The starting design is a 120-residue nanobody (VHH) modelled against a bacterial metalloregulator, a transcription factor of the ArsR/SmtB family. All structures and outcomes here are computed predictions, with no measured affinities behind them.

Target sequence: MQNEIQLFKALSDSTRLRMLLLLLNNGELCVCDLMGSLDIPQSTASRHLALLRNAGLVDGERHGTWMYYRLVENQTLGSTLLAGVKQHCSGLETAIKDQQRCLEFLRSKNSSPCRIENNRQEQ

Starting design: EVQLVESGGGVVQPGGSLRLSCAASGFTDFPFSMYWYRQAAGIERELIASIRRLGNIRYVDSVKGRFTISRDNSENTMYLQMNSLRAEDTGLYYCAALIRVDDIRVEKYWGQGTLVTVSS

The two are predicted to dock like this:
């Protein structure tokens, strides 16, 4: 029962639900993509991603010096709950706006790695 | 069936060029991302370049400025133009694609690899 409770606790947060929907819609994203899409600080994004990873909902993969996250696929309670989140939350105004911001952010990013500490225009 | 088939590998001298191709088929939705990985002998496979569905491109530092990834959406083919090749570029080059397989799941599919040898 404890694994199931941890899973429900991980889903019981607005920011984490928004992250899950972004990962669902985009396949994989790095920390800076989530920061730009949700307008949150790096420390907040990293903490929420750690909570989602600890709950078995996301996994990270190293691309060079950067970590990318995607939804963990499985046939457990997690997959069932994520299907419900997709069905009932994807049409919400917040989710639609987050995805629009994500697409705009991704289009504006060039071949550069994620650089979020230096958010000023130096190009 | 999702299939990724690499081609274009071969033997080339240092400073030379090669163009790799990855023909992709068997999917209904356009991949979220496509990737080039390489694997040198005794080393884990490493990502070297990627291109997203919306066109944004990333390279690792060791190939930036020498390699160019591109995609022909009309033929579902991704390319890697490799210029100024060095001995350390020798390895097996893999194409990969990140594809949605049902309502939730996203899977990474791999090609068989094409060998690039850079030697005098």
């Amino acid at each position: 029962m404890q694994n199931e409770i941890q899973l429900f606790k991980a889903l019981s947060d607005s920011t984490r639900l928004r992250m899950l929907l972004l990962l669902l819609n985009n396949g994989e994203l790095c920390v800076c993509d989530l920061m730009g899409s949700l307008d949150i600080p790096q420390s907040t994004a990293s903490r929420h991603l750690a909570l989602l990873r600890n709950a078995g909902l996301v996994d990270g993969e190293r691309h060079g010096t950067w970590m990318y996250y995607r939804l963990v696929e499985n046939q457990t309670l997690g997959s069932t709950l994520l299907a419900g989140v997709k069905q009932h939350c994807s049409g919400l105004e917040t989710a639609i706006k987050d995805q629009q911001r994500c697409l705009e952010f991704l289009r504006s990013k060039n071949s550069s790695p994620c650089r979020i500490e230096n958010n000023r225009q130096e190009q | 069936e999702v299939q990724l088939v690499e081609s274009g590998g071969g033997v080339v001298q240092p400073g030379g060029s090669l163009r790799l191709s990855c023909a992709a088929s068997g999917f209904t939705d356009f991949p979220f991302s496509m990737y080039w990985y390489r694997q040198a002998a005794g080393i884990e496979r490493e990502l070297i370049a990627s291109i997203r569905r919306l066109g944004n491109i990333r390279y690792v530092d060791s190939v930036k400025g020498r390699f160019t990834i591109s995609r022909d959406n009309s033929e579902n083919t991704m390319y890697l133009q490799m210029n100024s090749l060095r001995a350390e570029d020798t390895g097996l080059y893999y194409c990969a694609a990140l594809i949605r397989v049902d309502d939730i799941r996203v899977e990474k599919y791999w090609g068989q690899g094409t060998l690039v040898t850079v030697s005098s």

Residues are numbered sequentially along each chain, not by an antibody scheme. The binder's F32 (CDR1) and L98 and V106 (CDR3) gather around the target's loop at G27, and binder Y35 hydrogen-bonds to target E28. From CDR2, R52 and R58 form salt bridges with target D33, while I104 in CDR3 rests against target helices. The framework also takes part: Y37 hydrogen-bonds to target E61, and L47 lies against target H63.

Each candidate is made from, and compared with, the template, meaning the best design so far. Substitutions are always in the binder.

Problem: What does I104->L do in CDR3?

Solution: It is predicted to be damaging. I104 nestles against the target's L24, L82, A83 and K86, whereas the leucine candidate cannot be placed reliably. The two side chains are equal in size and both hydrophobic, so this helical patch may prefer isoleucine's branching near the backbone.

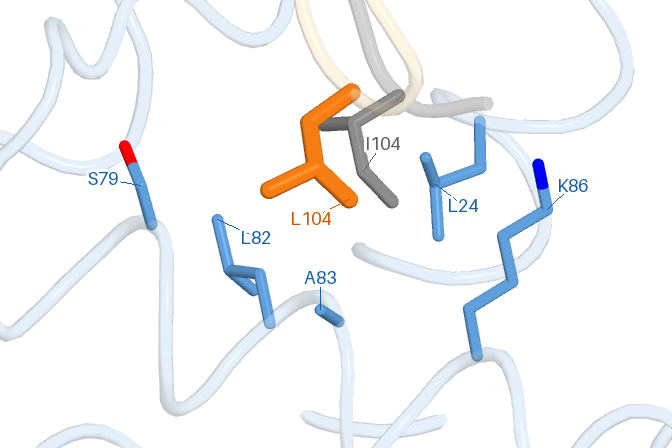
I104->L beside target L24, L82, A83 and K86, with the old side chain gray, the new one orange and target residues blue. These views use one predicted model apiece and draw its polar contacts as dashes; only those that persist from model to model count as bonds in the text.

Problem: How does the candidate N56->P + I104->R fare?

Solution: The pair is predicted to be damaging, and no dependable binding pose emerges. N56 in CDR2 only grazes target L106 and N110, but proline could distort its loop. Arginine at 104 brings a charge to a largely nonpolar patch. Either substitution could be responsible.

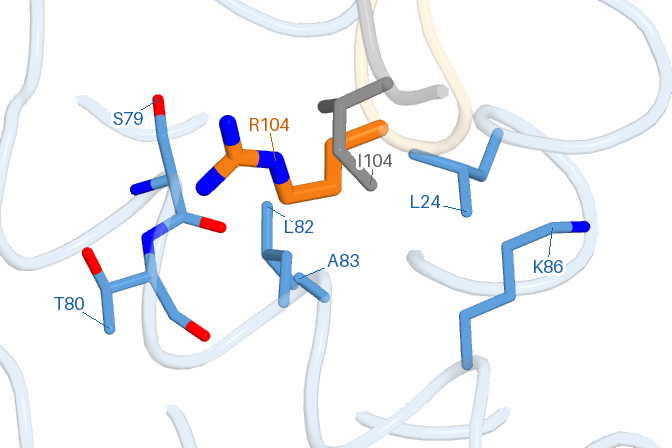
I104->R with target L24, S79, T80, L82, A83 and K86.

Problem: What follows from R52->T in CDR2?

Solution: This substitution is predicted to be damaging. R52 hydrogen-bonds to the backbone of target E28, pairs with target D33 and leans on target L106. Short, neutral threonine probably cannot span that distance or complement the acid, and the candidate's placement is uncertain.

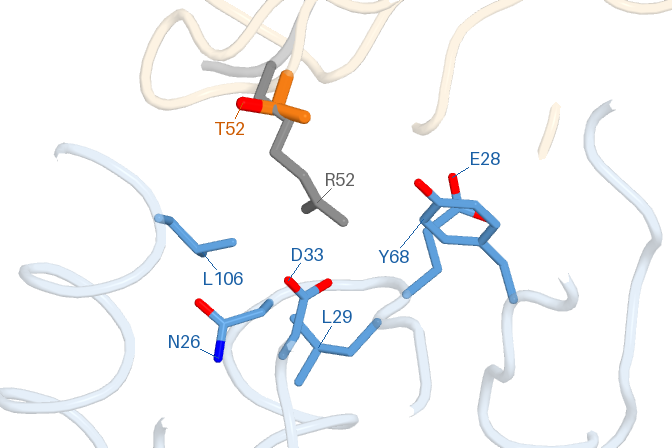
R52->T laid onto the template's pose, near target E28, D33 and L106.

Problem: What is the effect of S33->H + R52->Q?

Solution: The effect is predicted to be damaging, with no trustworthy pose to inspect. Glutamine can donate hydrogen bonds but lacks the charge for a salt bridge to target D33. S33 in CDR1 has no lasting target contact, though histidine might crowd its surroundings. Their contributions cannot be separated.

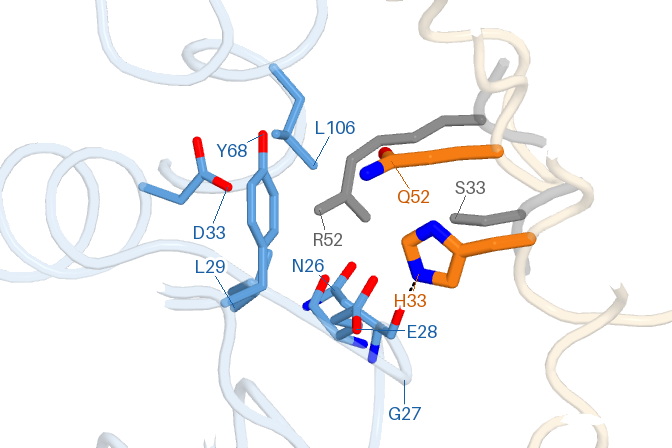
S33->H + R52->Q near target N26, G27, E28 and D33.

Problem: How does L98->S in CDR3 compare with the template?

Solution: It is predicted to be severely damaging. L98 lies against target G27 and E28, and the serine candidate has no convincing fit. Glycine leaves the target's backbone exposed to close packing, which a small polar side chain is presumably unable to supply.

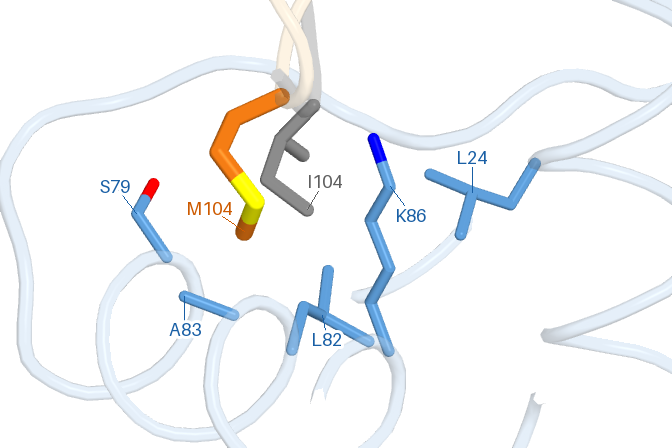
I104->M, the next substitution, laid onto the template's pose near target L24, L82, A83 and K86.

Correction of order: I104->M precedes L98->S in the series, and both are made from the starting design.

Problem: What happens with I104->M?

Solution: Methionine is predicted to be damaging, and it leaves the pose unresolved. It is hydrophobic but unbranched and flexible, again suggesting that the patch around target L24 and L82 is sensitive to shape.

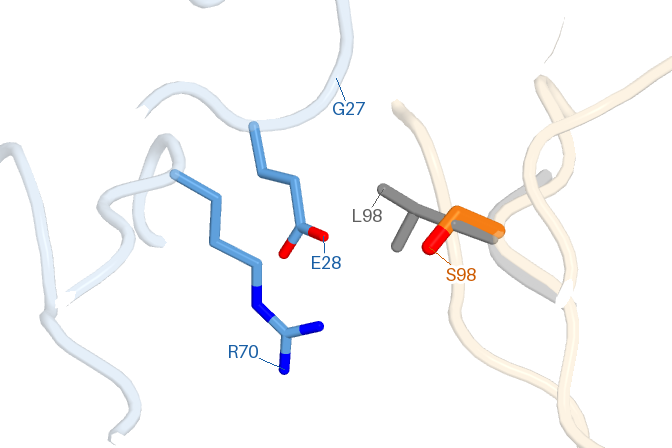
L98->S, for comparison, laid onto the template's pose near target G27, E28 and R70.

Problem: What does T28->I do in CDR1?

Solution: It is predicted to be damaging, and the candidate cannot be positioned with confidence. T28 makes no persistent contact with the target, so the contacts do not explain this result.

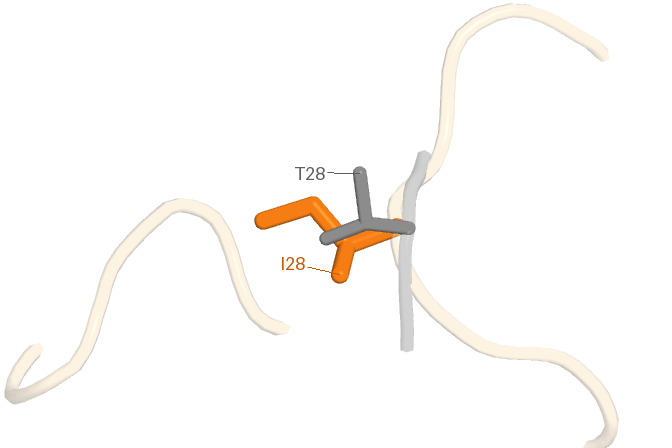
T28->I laid onto the template's pose, with no target residue close enough to draw.

Problem: How does I57->T + R105->H fare?

Solution: The pair is predicted to be advantageous, and this candidate becomes the template. In CDR3, R105 touches only target E73, whereas H105 lies along target L71, V72 and E73 and hydrogen-bonds to the E73 backbone. In CDR2, position 57 gives up its backbone hydrogen bond with target S111.

Binder Y37 gains packing with target H63, and binder L47 with target W66 and Y68. Binder R58 loses its hold on target Y68 but also escapes the like charge of target K109. The compact histidine ring may fit its site better, although neither substitution is tested alone.

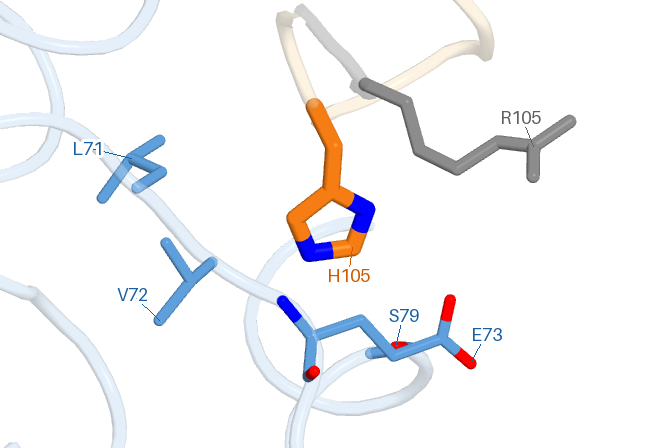
R105->H beside target L71, V72, E73 and S79.

Problem: What follows from Y35->N in CDR1?

Solution: The change is predicted to be damaging. The hydrogen bond from Y35 to target E28 disappears, as does the packing of binder R52 against target L106. Asparagine is also a hydrogen-bond donor, but it is probably too short to reach the glutamate.

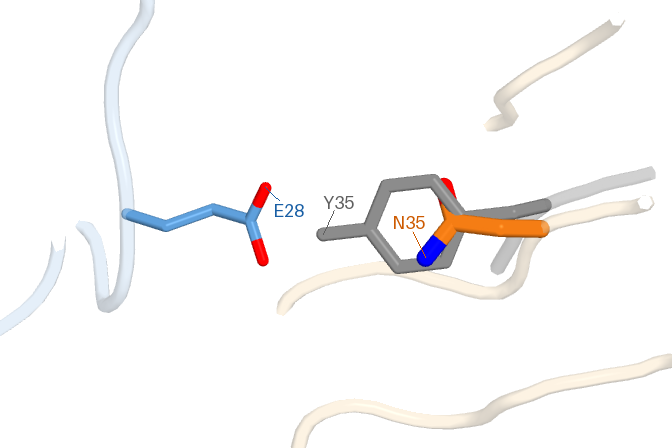
Y35->N with target E28.

Problem: What does the charge reversal E107->R do in CDR3?

Solution: It is predicted to be advantageous and is carried forward. E107 merely brushes target R70, while R107 forms a salt bridge with target E73. Offering that acid a positive partner seems to outweigh the packing lost between binder L47 and target Y68, and between binder H105 and target V72.

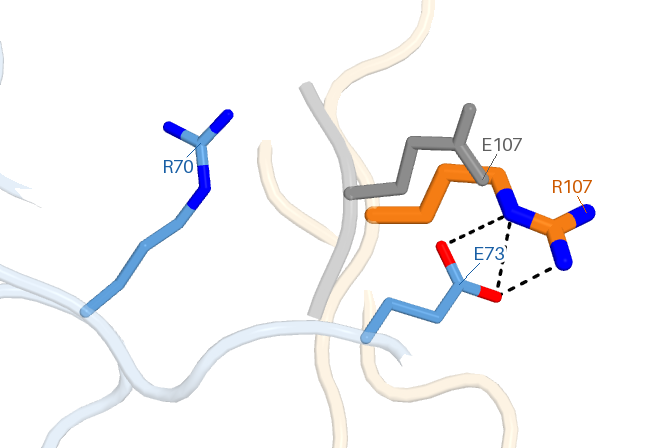
E107->R near target R70 and E73.

Problem: How does this template respond to I104->L + K108->H?

Solution: The combination is predicted to be severely damaging. L104 keeps the packing against target L24, L82 and A83 and adds S79. K108 forms salt bridges with target E28 and E61, despite the nearby positive charge of target R70, while the shorter, mostly neutral histidine hardly reaches them. Like charges also approach each other: binder K64 and target R115, and binder D102 and target E73. The lost bridges are a plausible cause, but I104->L is unfavorable by itself in the starting design and may share the blame.

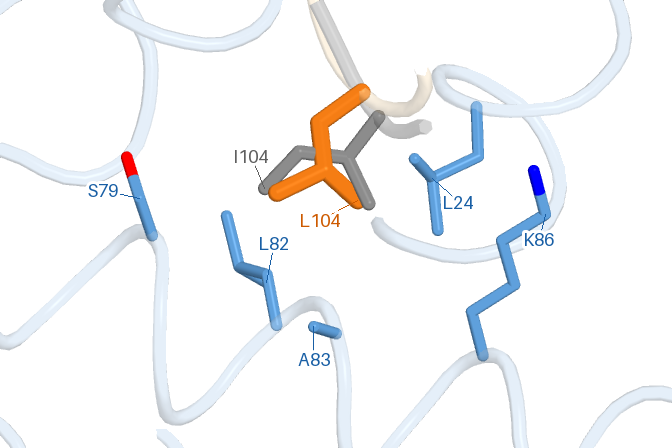
I104->L among target L24, S79, L82, A83 and K86.

Problem: What is the effect of the reversion H105->R?

Solution: It is predicted to be damaging. In the current template, H105 hydrogen-bonds to target S79 and the backbone of target V72. Arginine still rests on target E73 and bonds to its backbone, but loses those other links. This isolated change supports a contribution from histidine itself.

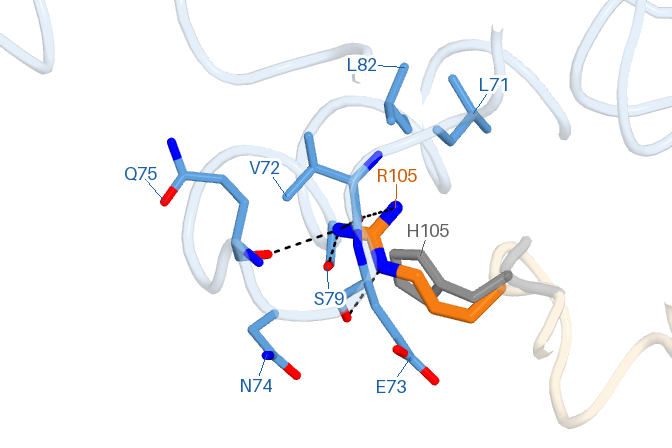
H105->R near target V72, E73, N74 and S79.

Problem: What happens with R107->N?

Solution: Asparagine is predicted to be damaging. The salt bridge with target E73 gives way to a glancing contact, consistent with this position needing both length and positive charge.

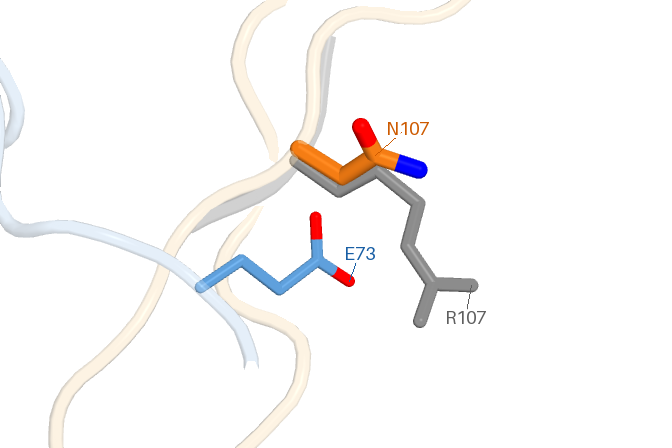
R107->N beside target E73.

Problem: How does F32->L + R58->Y compare with the template?

Solution: This candidate is predicted to be damaging. F32 covers target N26 and G27, which leucine scarcely meets, perhaps for want of a broad ring. Y58 keeps the contact of R58 with target P113 but not its packing against target W66 or its bridge to target D33. Binder L47 and V60 also leave W66, and binder R52 loses its bond to the backbone of target N26. The cost cannot be assigned to either substitution alone.

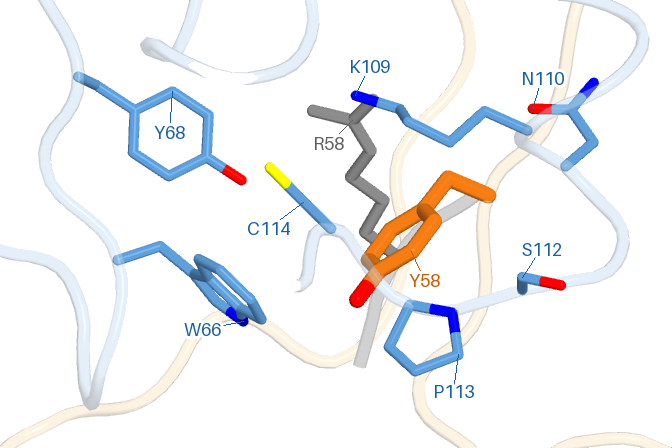
R58->Y with target W66, Y68, K109 and P113.

Problem: What does Y59->F + V101->I do?

Solution: The pair is predicted to be tolerated, ranking about level with the template, which is retained. Position 59 in CDR2 only skims the target with either ring. I101 in CDR3 makes fuller contact with target E73 than valine does, while binder L47 loses target W66. These modest changes may offset each other.

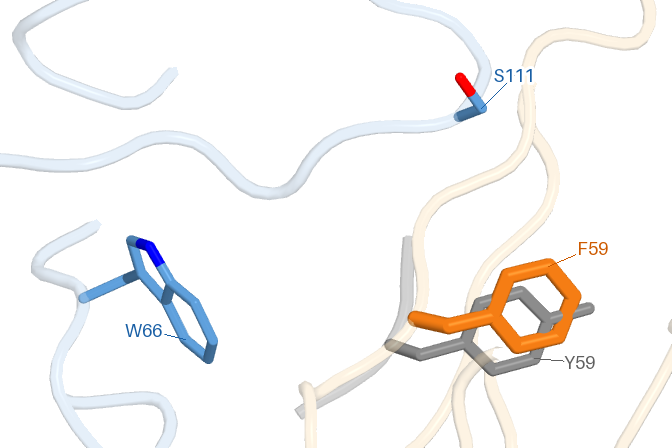
Y59->F near target W66 and S111.

Problem: What follows from R52->L + N56->D?

Solution: Together they are predicted to be severely damaging, and no reliable complex is found. In this template, R52 hydrogen-bonds to the backbone of target N26 and E28, which a leucine side chain cannot do. Aspartate adds a charge where N56 lightly touches target L106. Losing arginine fits the earlier results at 52, though D56 may add to the harm.

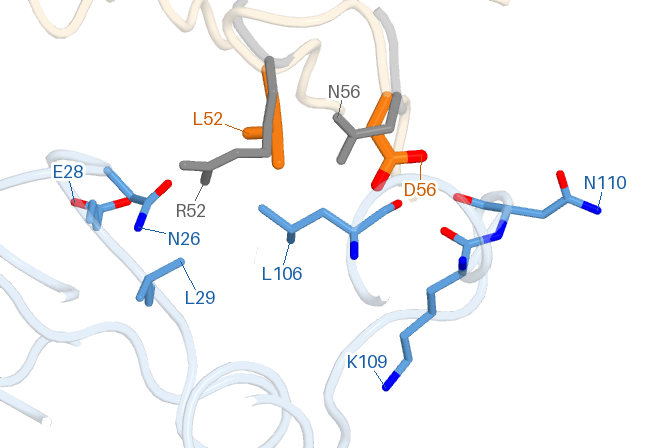
R52->L + N56->D laid onto the template's pose, near target N26, E28 and L106.

Problem: How does Y59->L + R107->K fare?

Solution: It is predicted to be damaging. Position 59 stays at the fringe of the interface, while K107 fails to keep the bridge to target E73. Charge alone may be insufficient without arginine's reach and forked tip, although a cost from L59 cannot be excluded.

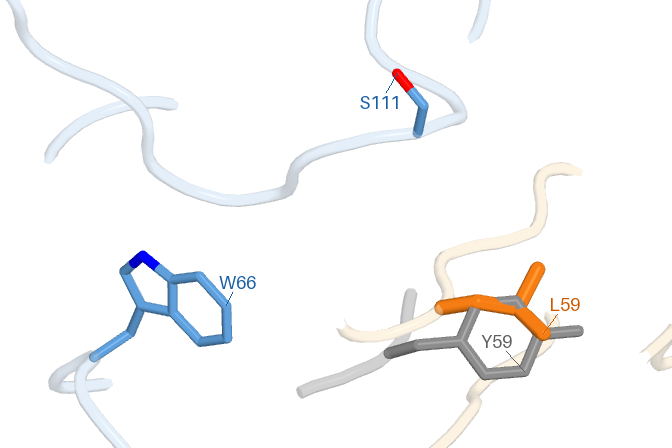
Y59->L near target W66 and S111.

Problem: What is the effect of R58->Y + V106->I?

Solution: The pair is predicted to be advantageous, and both substitutions enter the template. Y58 rests against target W66, giving up target D33 and P113. The larger I106 trades target G27 and R70 for the hydrophobic L24. Binder F32 gains target N25, while binder S33 hydrogen-bonds to target E28 and binder Y35 packs against it.

The losses at binder L47, V60 and R52 seen with F32->L + R58->Y recur here. The opposite outcomes suggest that the accompanying substitution matters, but neither candidate isolates tyrosine.

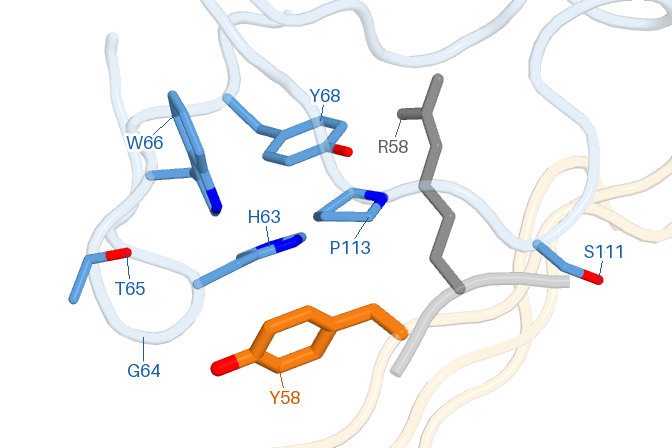
R58->Y with target H63, W66, Y68 and P113.

This candidate is the best overall and is predicted to be far better than the start. It carries I57->T + R58->Y + R105->H + V106->I + E107->R.

Final design: EVQLVESGGGVVQPGGSLRLSCAASGFTDFPFSMYWYRQAAGIERELIASIRRLGNTYYVDSVKGRFTISRDNSENTMYLQMNSLRAEDTGLYYCAALIRVDDIHIRKYWGQGTLVTVSS

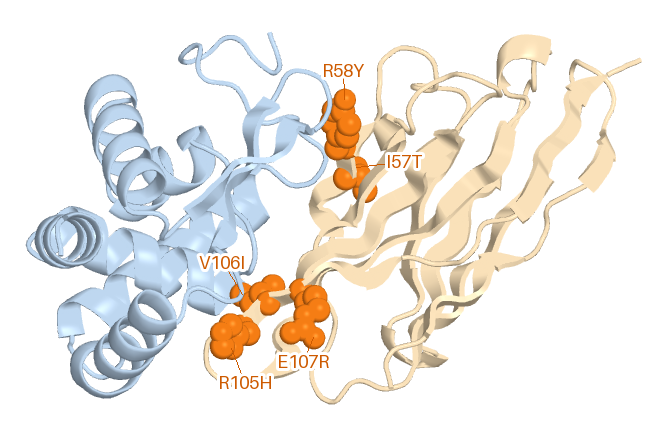
The whole final complex, with the target pale blue, the binder pale orange and side chains that differ from the start as orange spheres.

The predictions favor a binder that covers the target's G27 and E28 with substantial nonpolar side chains, F32 and L98, and reaches E28 with a long hydrogen-bond donor, Y35. They favor isoleucine at 104 against target L24, L82 and A83, and histidine at 105 beside target E73 and S79. Long, positive side chains suit the target's acids: binder R52 pairs with D33, R107 with E73 and K108 with E61. Binder T57, Y58 and I106 are supported only in combination.

The changes to avoid, on these predictions, are shortening or neutralizing those charged partners, putting small polar residues at binder positions 35 or 98, and exchanging I104 even for a hydrophobic residue of similar size.